# Designing a minibinder for a Pseudomonas TIGR04255 family protein

This site on a TIGR04255 family protein from Pseudomonas is built largely of β-strands, with polar groups scattered among greasy side chains. A binder must cover the greasy surface while replacing the hydrogen bonds to water that it displaces. None of these binders has been made or assayed, so every structure and binding effect is a prediction.

Target sequence: MSAETKLKYQVALFGDFSHVTPDEETLKKCIENFFTLGFMPTPLQEFNGQTSKVEARLGFQSIRNGIVVNILSNRMDIFCNPFPGSNAAGLSLRDFTNESNKIIAKIISVFSLNVRRAGYVTETFLKPLDDAGLEKVKGLMLNSTFNPTGGLTPKEWSVRLVSPVVMERIGSPVNLITNFARSEVQMGDQSGQKEFTTIHVTIDVNMPMEKASFTMDSALIEDFIENSLALQNTVLTNVREIAYG

Starting binder, 93 residues: GRKYRIRLKGSDDSVPDELPDDILLDDVSITVYYDNDDGKPDLRIAIRTNLFGPDPAWVRIKGRPPLPPDDPDSVYAITYSPRNPDNVEIEEV

In silico complex, binder last:
């Protein structure tokens, strides 16, 4: 049976991180504080579109599970691509969340970071669908009588929703951005490739830019991430019922 | 080292980069970030060396735009691989 493909898990944090650079003292801190978590420091370059400069930055790669950290001057991202055959293959969203909370708390402590804004994104391909399954999903997500082309069959369509969500410890609504798109996909490795058509589900939970003016400690960040995971799971459960039910 | 110009397909933006002579283009991952702050896009590009070699597997979405969604609050980032020629053009300079 064909399975769903987990394409990406990503946590994003925003702040002024420009003091985190790969000098000798910093690299020593990285070895002392991060190796026991299974993360190795990695070379990273940041191109800054405002200055047109390339600057040396710090990243991490997990020796255990394919999780990657990029620390840029204004944001950091913890992410992986857990699709079959990849370096992160088989990593669950729950395990990614647990690892993210651990590495985030350590990074903030070691480098004395102030985080002002957070986001959590996943991408998933549903099980491959044939033409009938794709038309079923389209009809459920769009009004089936809407026919502005006079009966032409679209090879691409999407539905995008932005829904405000209240998180108790965040002073204003968080955005839940969901996108459901008919997508043609190729996947491969050294032994071959396959193609299929499916629904690409993108779920982006983010604090609006306007909330970037306050400070989040690691506990508030974890609270945001855990609430975002719950929203991720709810959306996926609902869309699976639409597509497979 | 060798100098490169990296251009994202569907964009006029390009990023010069310099890689050491012993680092292959297959050994890097490129992540593109667009933040929109006060109506002014802030482009950032991270070029990361893959310590454990290139990912042995790949995924391509046909027709996927090379830029993040046009939503100023979105935190979505796009990671490109040099092995996916539909998304990235690389020119040695």

Each candidate edits the incumbent, the best design so far. Edited positions always belong to the binder, and their partners to the target.

## 1. Positions 17 and 75

Q: What do D17V and V75P do to the starting design?

A: Predicted affinity rises, and this candidate becomes the incumbent. In a binder loop, P75 gives up valine's backbone hydrogen bond to target D204 but keeps those to Q10 and R75. It still lies against target A12, F14 and G119, and adds V121 and N206. On strand 2, V17 grazes target Q45, where aspartate had no lasting partner. A rigid ring filling a mostly nonpolar hollow is a plausible gain, though either edit could be responsible.

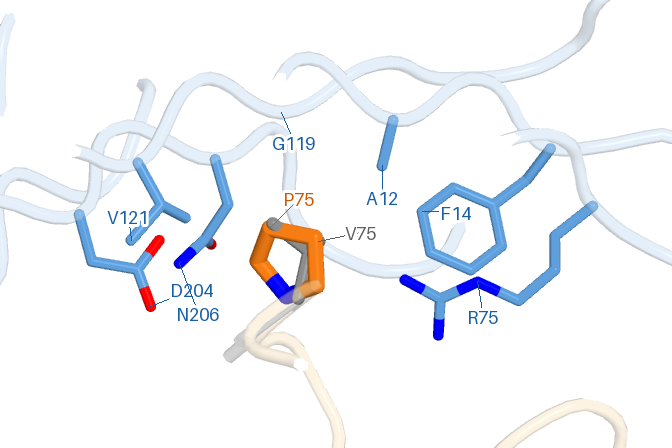
V75P beside target A12, F14, V121 and N206, with the old side chain gray, the new one orange and target residues blue. Dashes in these pictures mark polar contacts in a single prediction; the discussion ignores those that don't recur across predictions.

## 2. Positions 43 and 78

Q: How does the incumbent respond to L43M and I78L?

A: Predicted affinity is essentially unchanged, so neither edit is kept. On strand 4, M43 pairs with target G49 through the backbone, just as leucine does. Position 78 has no persistent target contact with either side chain.

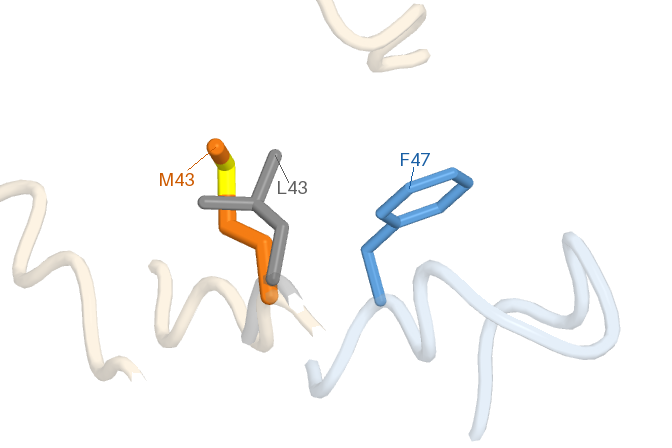
L43M, shown with target F47.

## 3. Positions 35, 48, 55 and 61

Q: What follows from D35E, R48Q, D55P and I61K?

A: The candidate is a poorer predicted binder and is set aside. E35 retains the hydrogen bond to target N74 and adds a salt bridge to R75. Q48 still bonds to target N70 but loses arginine's packing against L44, Q61 and V68. P55 lets go of the target's S86–N87 loop. K61 leaves target F125 and H200 for S183. Replacing isoleucine with a charge beside an aromatic ring may be costly, but no edit is isolated.

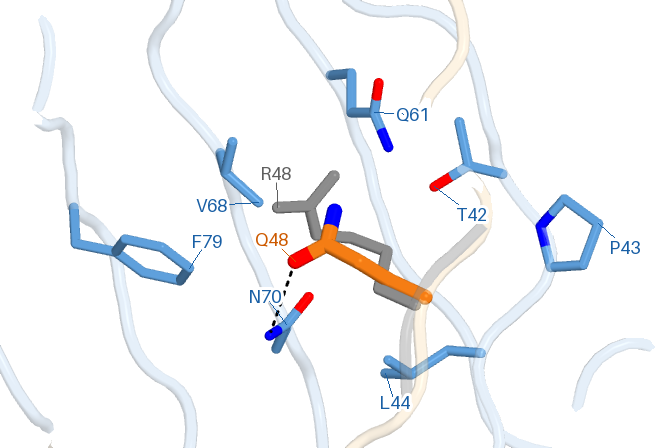
R48Q among target L44, Q61, V68 and N70.

## 4. Positions 33, 37, 39 and 45

Q: What happens with Y33F, D37T, G39V and I45R?

A: This is expected to be a much weaker binder, and the incumbent stays. The complex cannot be modelled reliably, so only the old contacts offer clues. Y33 rests against target L72 and R75, D37 hydrogen-bonds to N74, I45 pairs with the F47 backbone, and G39 has no regular partner. Arginine might disturb the paired strand, or valine might strain a glycine loop, but both ideas are speculative.

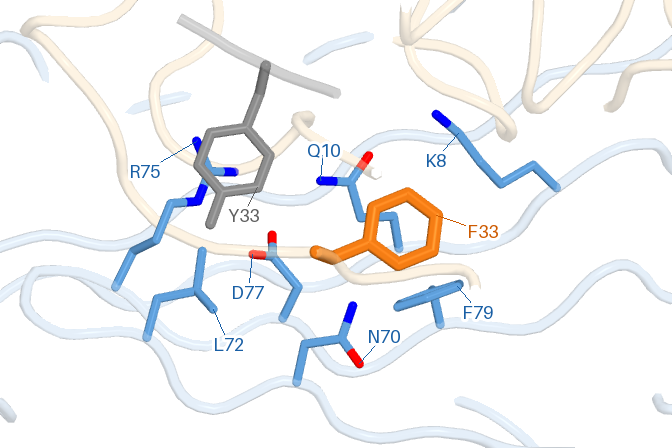
Y33F, laid onto the earlier design's pose, near target N70, L72, R75 and D77.

## 5. Positions 44 and 60

Q: What comes of exchanging arginines for lysines in R44K and R60K?

A: The pair is predicted to stabilize the complex and is carried forward. K44 preserves the salt bridge to target E46 and the contact with N48, while dropping the hydrogen bond to S73. On strand 5, K60 keeps only the backbone pairing with target Q186. Elsewhere, binder V17 settles against target F47 as binder P16 leaves it. These contacts do not clearly explain the gain.

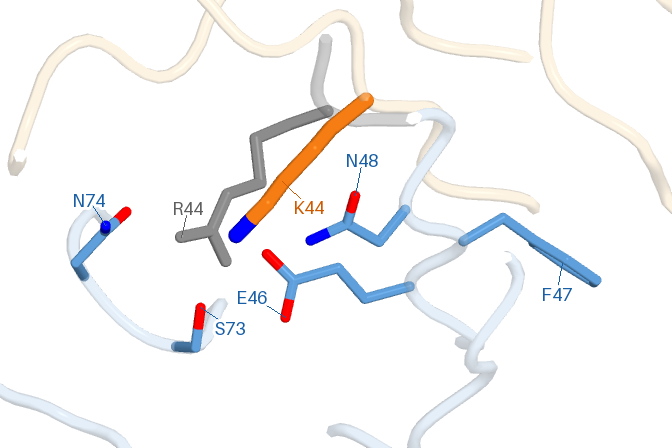
R44K near target E46, N48 and S73.

## 6. Positions 17 and 60

Q: How do V17K and K60Q compare with the incumbent?

A: Predicted affinity falls sharply, and both are discarded. Q60 maintains the backbone pairing with target Q186, whereas K17 loses valine's contact with F47. Binder I47 also slips off that ring. Position 17 is the likelier cause, since a charged side chain makes a poor cover for phenylalanine.

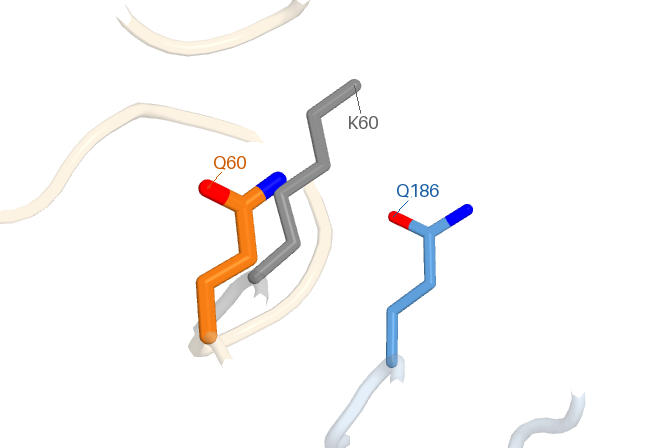
K60Q beside target Q186.

## 7. Positions 55 and 78

Q: What is the effect of D55K and I78Q?

A: The candidate is expected to bind about as well as the incumbent, which stays. D55 touches target S86 and hydrogen-bonds to the N87 backbone, while K55 only skims G85. Q78 loses a faint contact with target K8. These loop contacts therefore seem dispensable. Binder V17 also leaves target F47, but P16 returns to it, perhaps compensating.

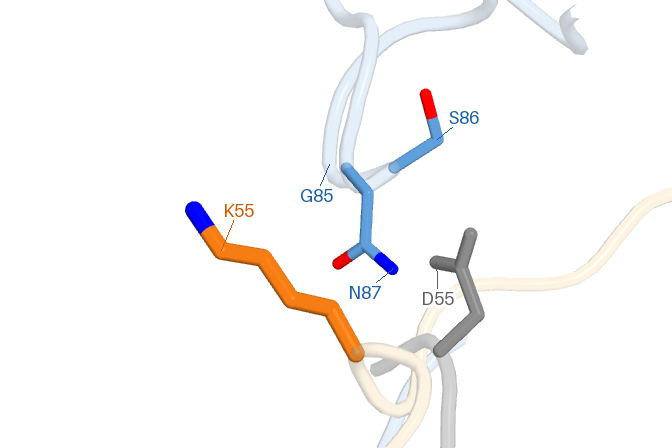
D55K by target G85, S86 and N87.

## 8. Positions 36 and 49

Q: Where do N36Q and T49V lead?

A: They are predicted to destabilize the complex and are not kept. Position 36 brushes target M209 before and after. T49 lies loosely by target T42, P43 and Q61, and V49 gains a backbone hydrogen bond to Q61. Binder V15 and V17 lose their contacts with target G49 and F47, but the edited positions themselves offer no clear explanation.

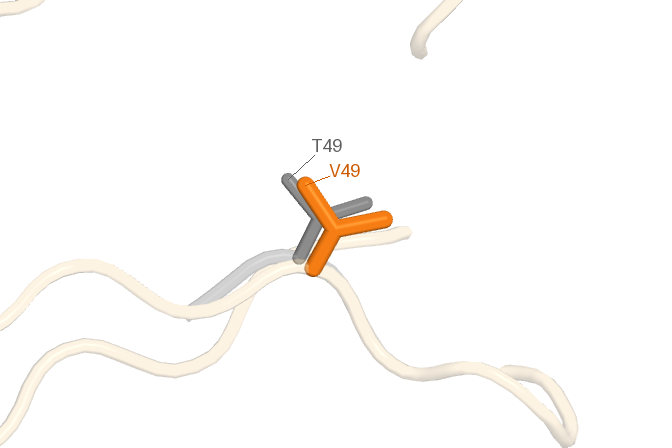
T49V, with no target residue close enough to be drawn.

## 9. Positions 48, 49, 78 and 79

Q: What do R48Q, T49P, I78S and T79N do together?

A: They give a better predicted binder, the new incumbent. Q48 hydrogen-bonds to target T42 and N70, as arginine does, and adds a bond to Q61 while losing V68 and V69. P49 nestles against target P43 and makes a backbone hydrogen bond to Q61. S78 remains marginal, and N79 keeps the contact with target F79. Elsewhere, binder Y33 gains hydrogen bonds to target N70 and D77.

Glutamine's amide both donates and accepts hydrogen bonds, which may suit this polar cluster. However, R48Q also appears in the poorer candidate 3, so the credit belongs to the combination.

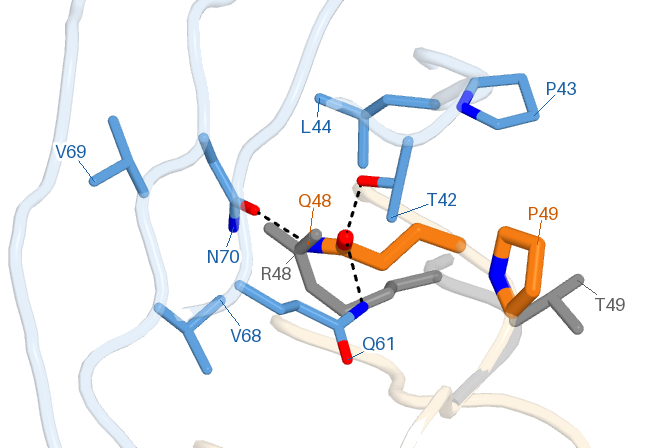
R48Q and T49P among target T42, P43, Q61 and N70.

## 10. Positions 17 and 19

Q: How does the design fare with V17N and L19I?

A: It is a far poorer predicted binder, so the incumbent stands. N17 loses the contact with target F47, and I19 loses leucine's light touch on Q45. As in candidate 6, binder I47 also leaves target F47. The repetition suggests that position 17 needs a nonpolar side chain, although neither candidate changes it alone.

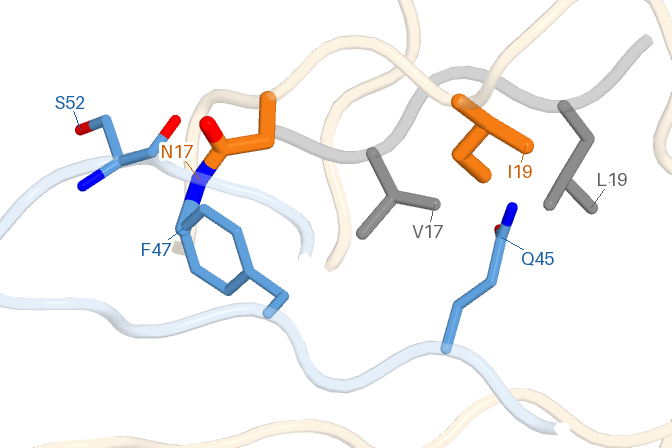
V17N and L19I near target Q45 and F47.

## 11. Positions 59 and 60

Q: What results from V59L and K60E?

A: Predicted affinity holds roughly level, and the edits are not adopted. L59 still meets target F125 and M187 but no longer L7 or F83. E60 preserves the backbone pairing with target Q186 despite the reversed charge. Position 60 thus seems to work mainly through its backbone, which further implicates V17K in candidate 6.

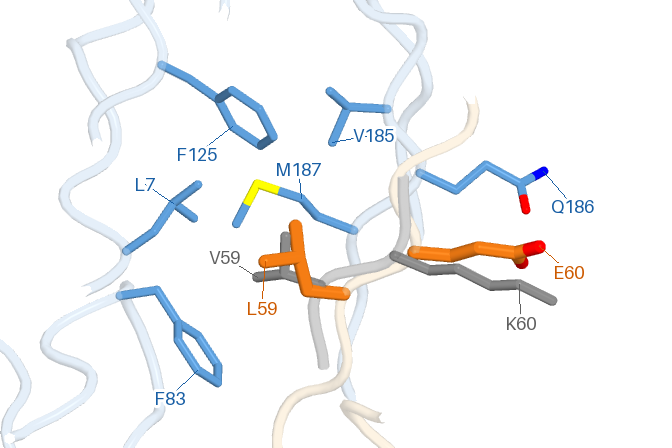
V59L and K60E with target L7, F83, F125, Q186 and M187.

## 12. Positions 43 and 75

Q: What changes with L43P and P75T?

A: The pair is predicted to destabilize the complex severely and is dropped. P43 loses the backbone pairing with target G49, plausibly because proline lacks the amide hydrogen that leucine and methionine both supply. T75 gains hydrogen bonds to target D204 but loses contact with A12, V121 and N206. Broken pairing and a less filled hollow could both contribute.

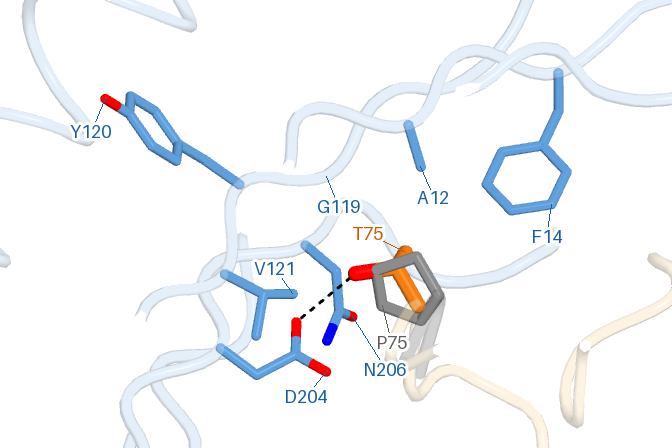
P75T among target A12, F14, V121, D204 and N206.

## 13. Positions 46 and 47

Q: What do A46G and I47L do on strand 4?

A: Predicted affinity drops steeply, leaving the incumbent in place. The methyl of A46 sits against target L44 and L72, whereas G46 only grazes L44 and Q45. L47 retains the backbone pairing with target Q45 but loses F47. Both edits shed nonpolar contact and lower the preference for a β-strand, which may explain the loss.

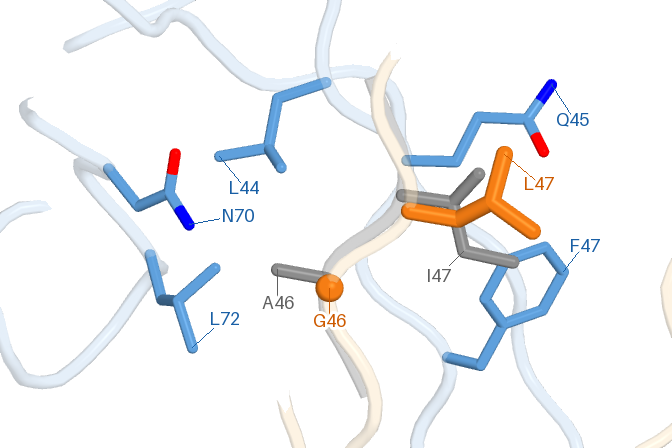
A46G and I47L by target L44, Q45, F47 and L72.

## 14. Positions 37, 48, 62 and 72

Q: What is the outcome of D37E, Q48P, K62A and P72G?

A: The candidate is expected to be a far weaker binder and is rejected. E37 trades a hydrogen bond to target N74 for a salt bridge to R116. P48 still touches target L44 but loses the hydrogen bonds to T42, Q61 and N70. A62 keeps its backbone pairing with target E184 but forfeits the E195 salt bridge. G72 loses slight contacts with target R117 and M209. The missing polar bonds are likely culprits, though their shares are unknown.

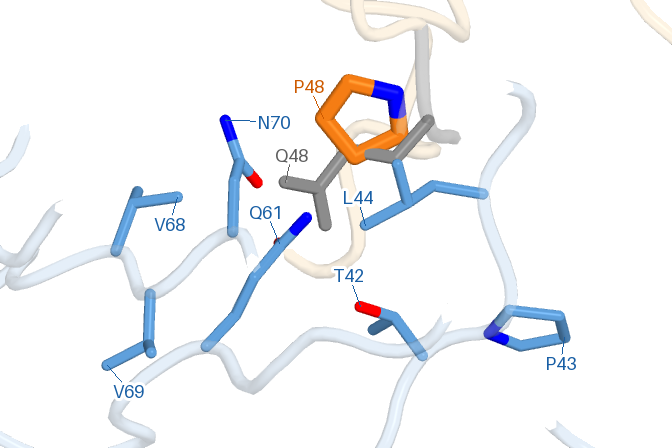
Q48P among target T42, L44, Q61 and N70.

## 15. Positions 51 and 76

Q: How do L51F and Y76N affect the complex?

A: Predicted affinity falls a long way, and neither edit is retained. F51 keeps target M40, T42 and the backbone hydrogen bond to Q61, but no longer packs against Q61. Y76 lies across target K8, V121 and E123 and hydrogen-bonds to both charged residues, while N76 merely brushes Q10 and V121. Asparagine is probably too short to replace the ring and its hydroxyl, though L51F may also contribute.

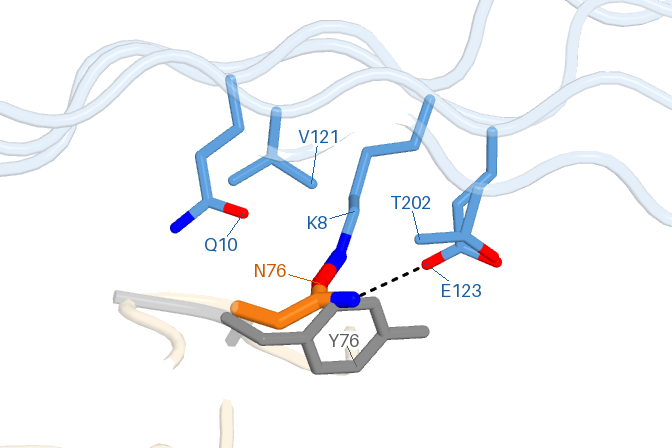
Y76N near target K8, Q10, V121 and E123.

## The resulting design

Candidate 9 is the best overall, with a confidently modelled interface and much higher predicted affinity than the start. It carries D17V, R44K, R48Q, T49P, R60K, V75P, I78S and T79N.

Final sequence: GRKYRIRLKGSDDSVPVELPDDILLDDVSITVYYDNDDGKPDLKIAIQPNLFGPDPAWVKIKGRPPLPPDDPDSPYASNYSPRNPDNVEIEEV

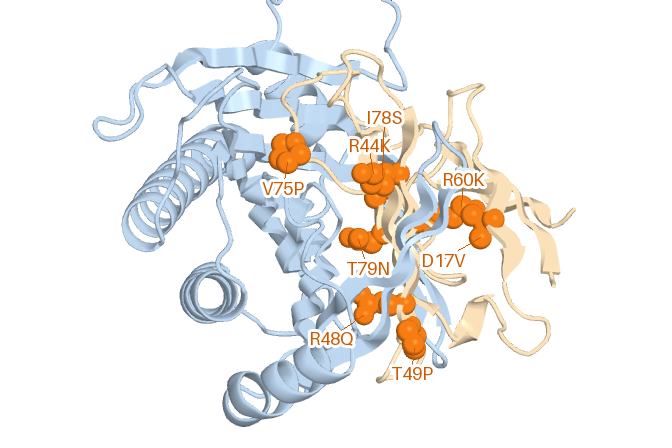
The final complex, with the target pale blue, the binder pale orange and side chains that differ from the start as orange spheres.

## What this target wants

The predictions favor backbone pairing along two target strands: binder 43, 45 and 47 with target G49, F47 and Q45, and binder 58, 60 and 62 with target G188, Q186 and E184. Around these they favor nonpolar side chains, with V17 and I47 against target F47, A46 against L44 and L72, V59 and I61 against F125, and P75 in the hollow by A12 and F14.

The favored polar partners are binder Q48, beside P49, for target T42, Q61 and N70; Y33 for N70 and D77; Y76 for K8 and E123; and lysines 44 and 62 for E46 and E195. Positions 55, 60 and 78 appear more tolerant.

Since edits always come in groups, the warnings are inferences. The predictions disfavor polar residues at 17, proline at 43 or 48, glycine at 46, lysine at 61 and a short side chain at 76.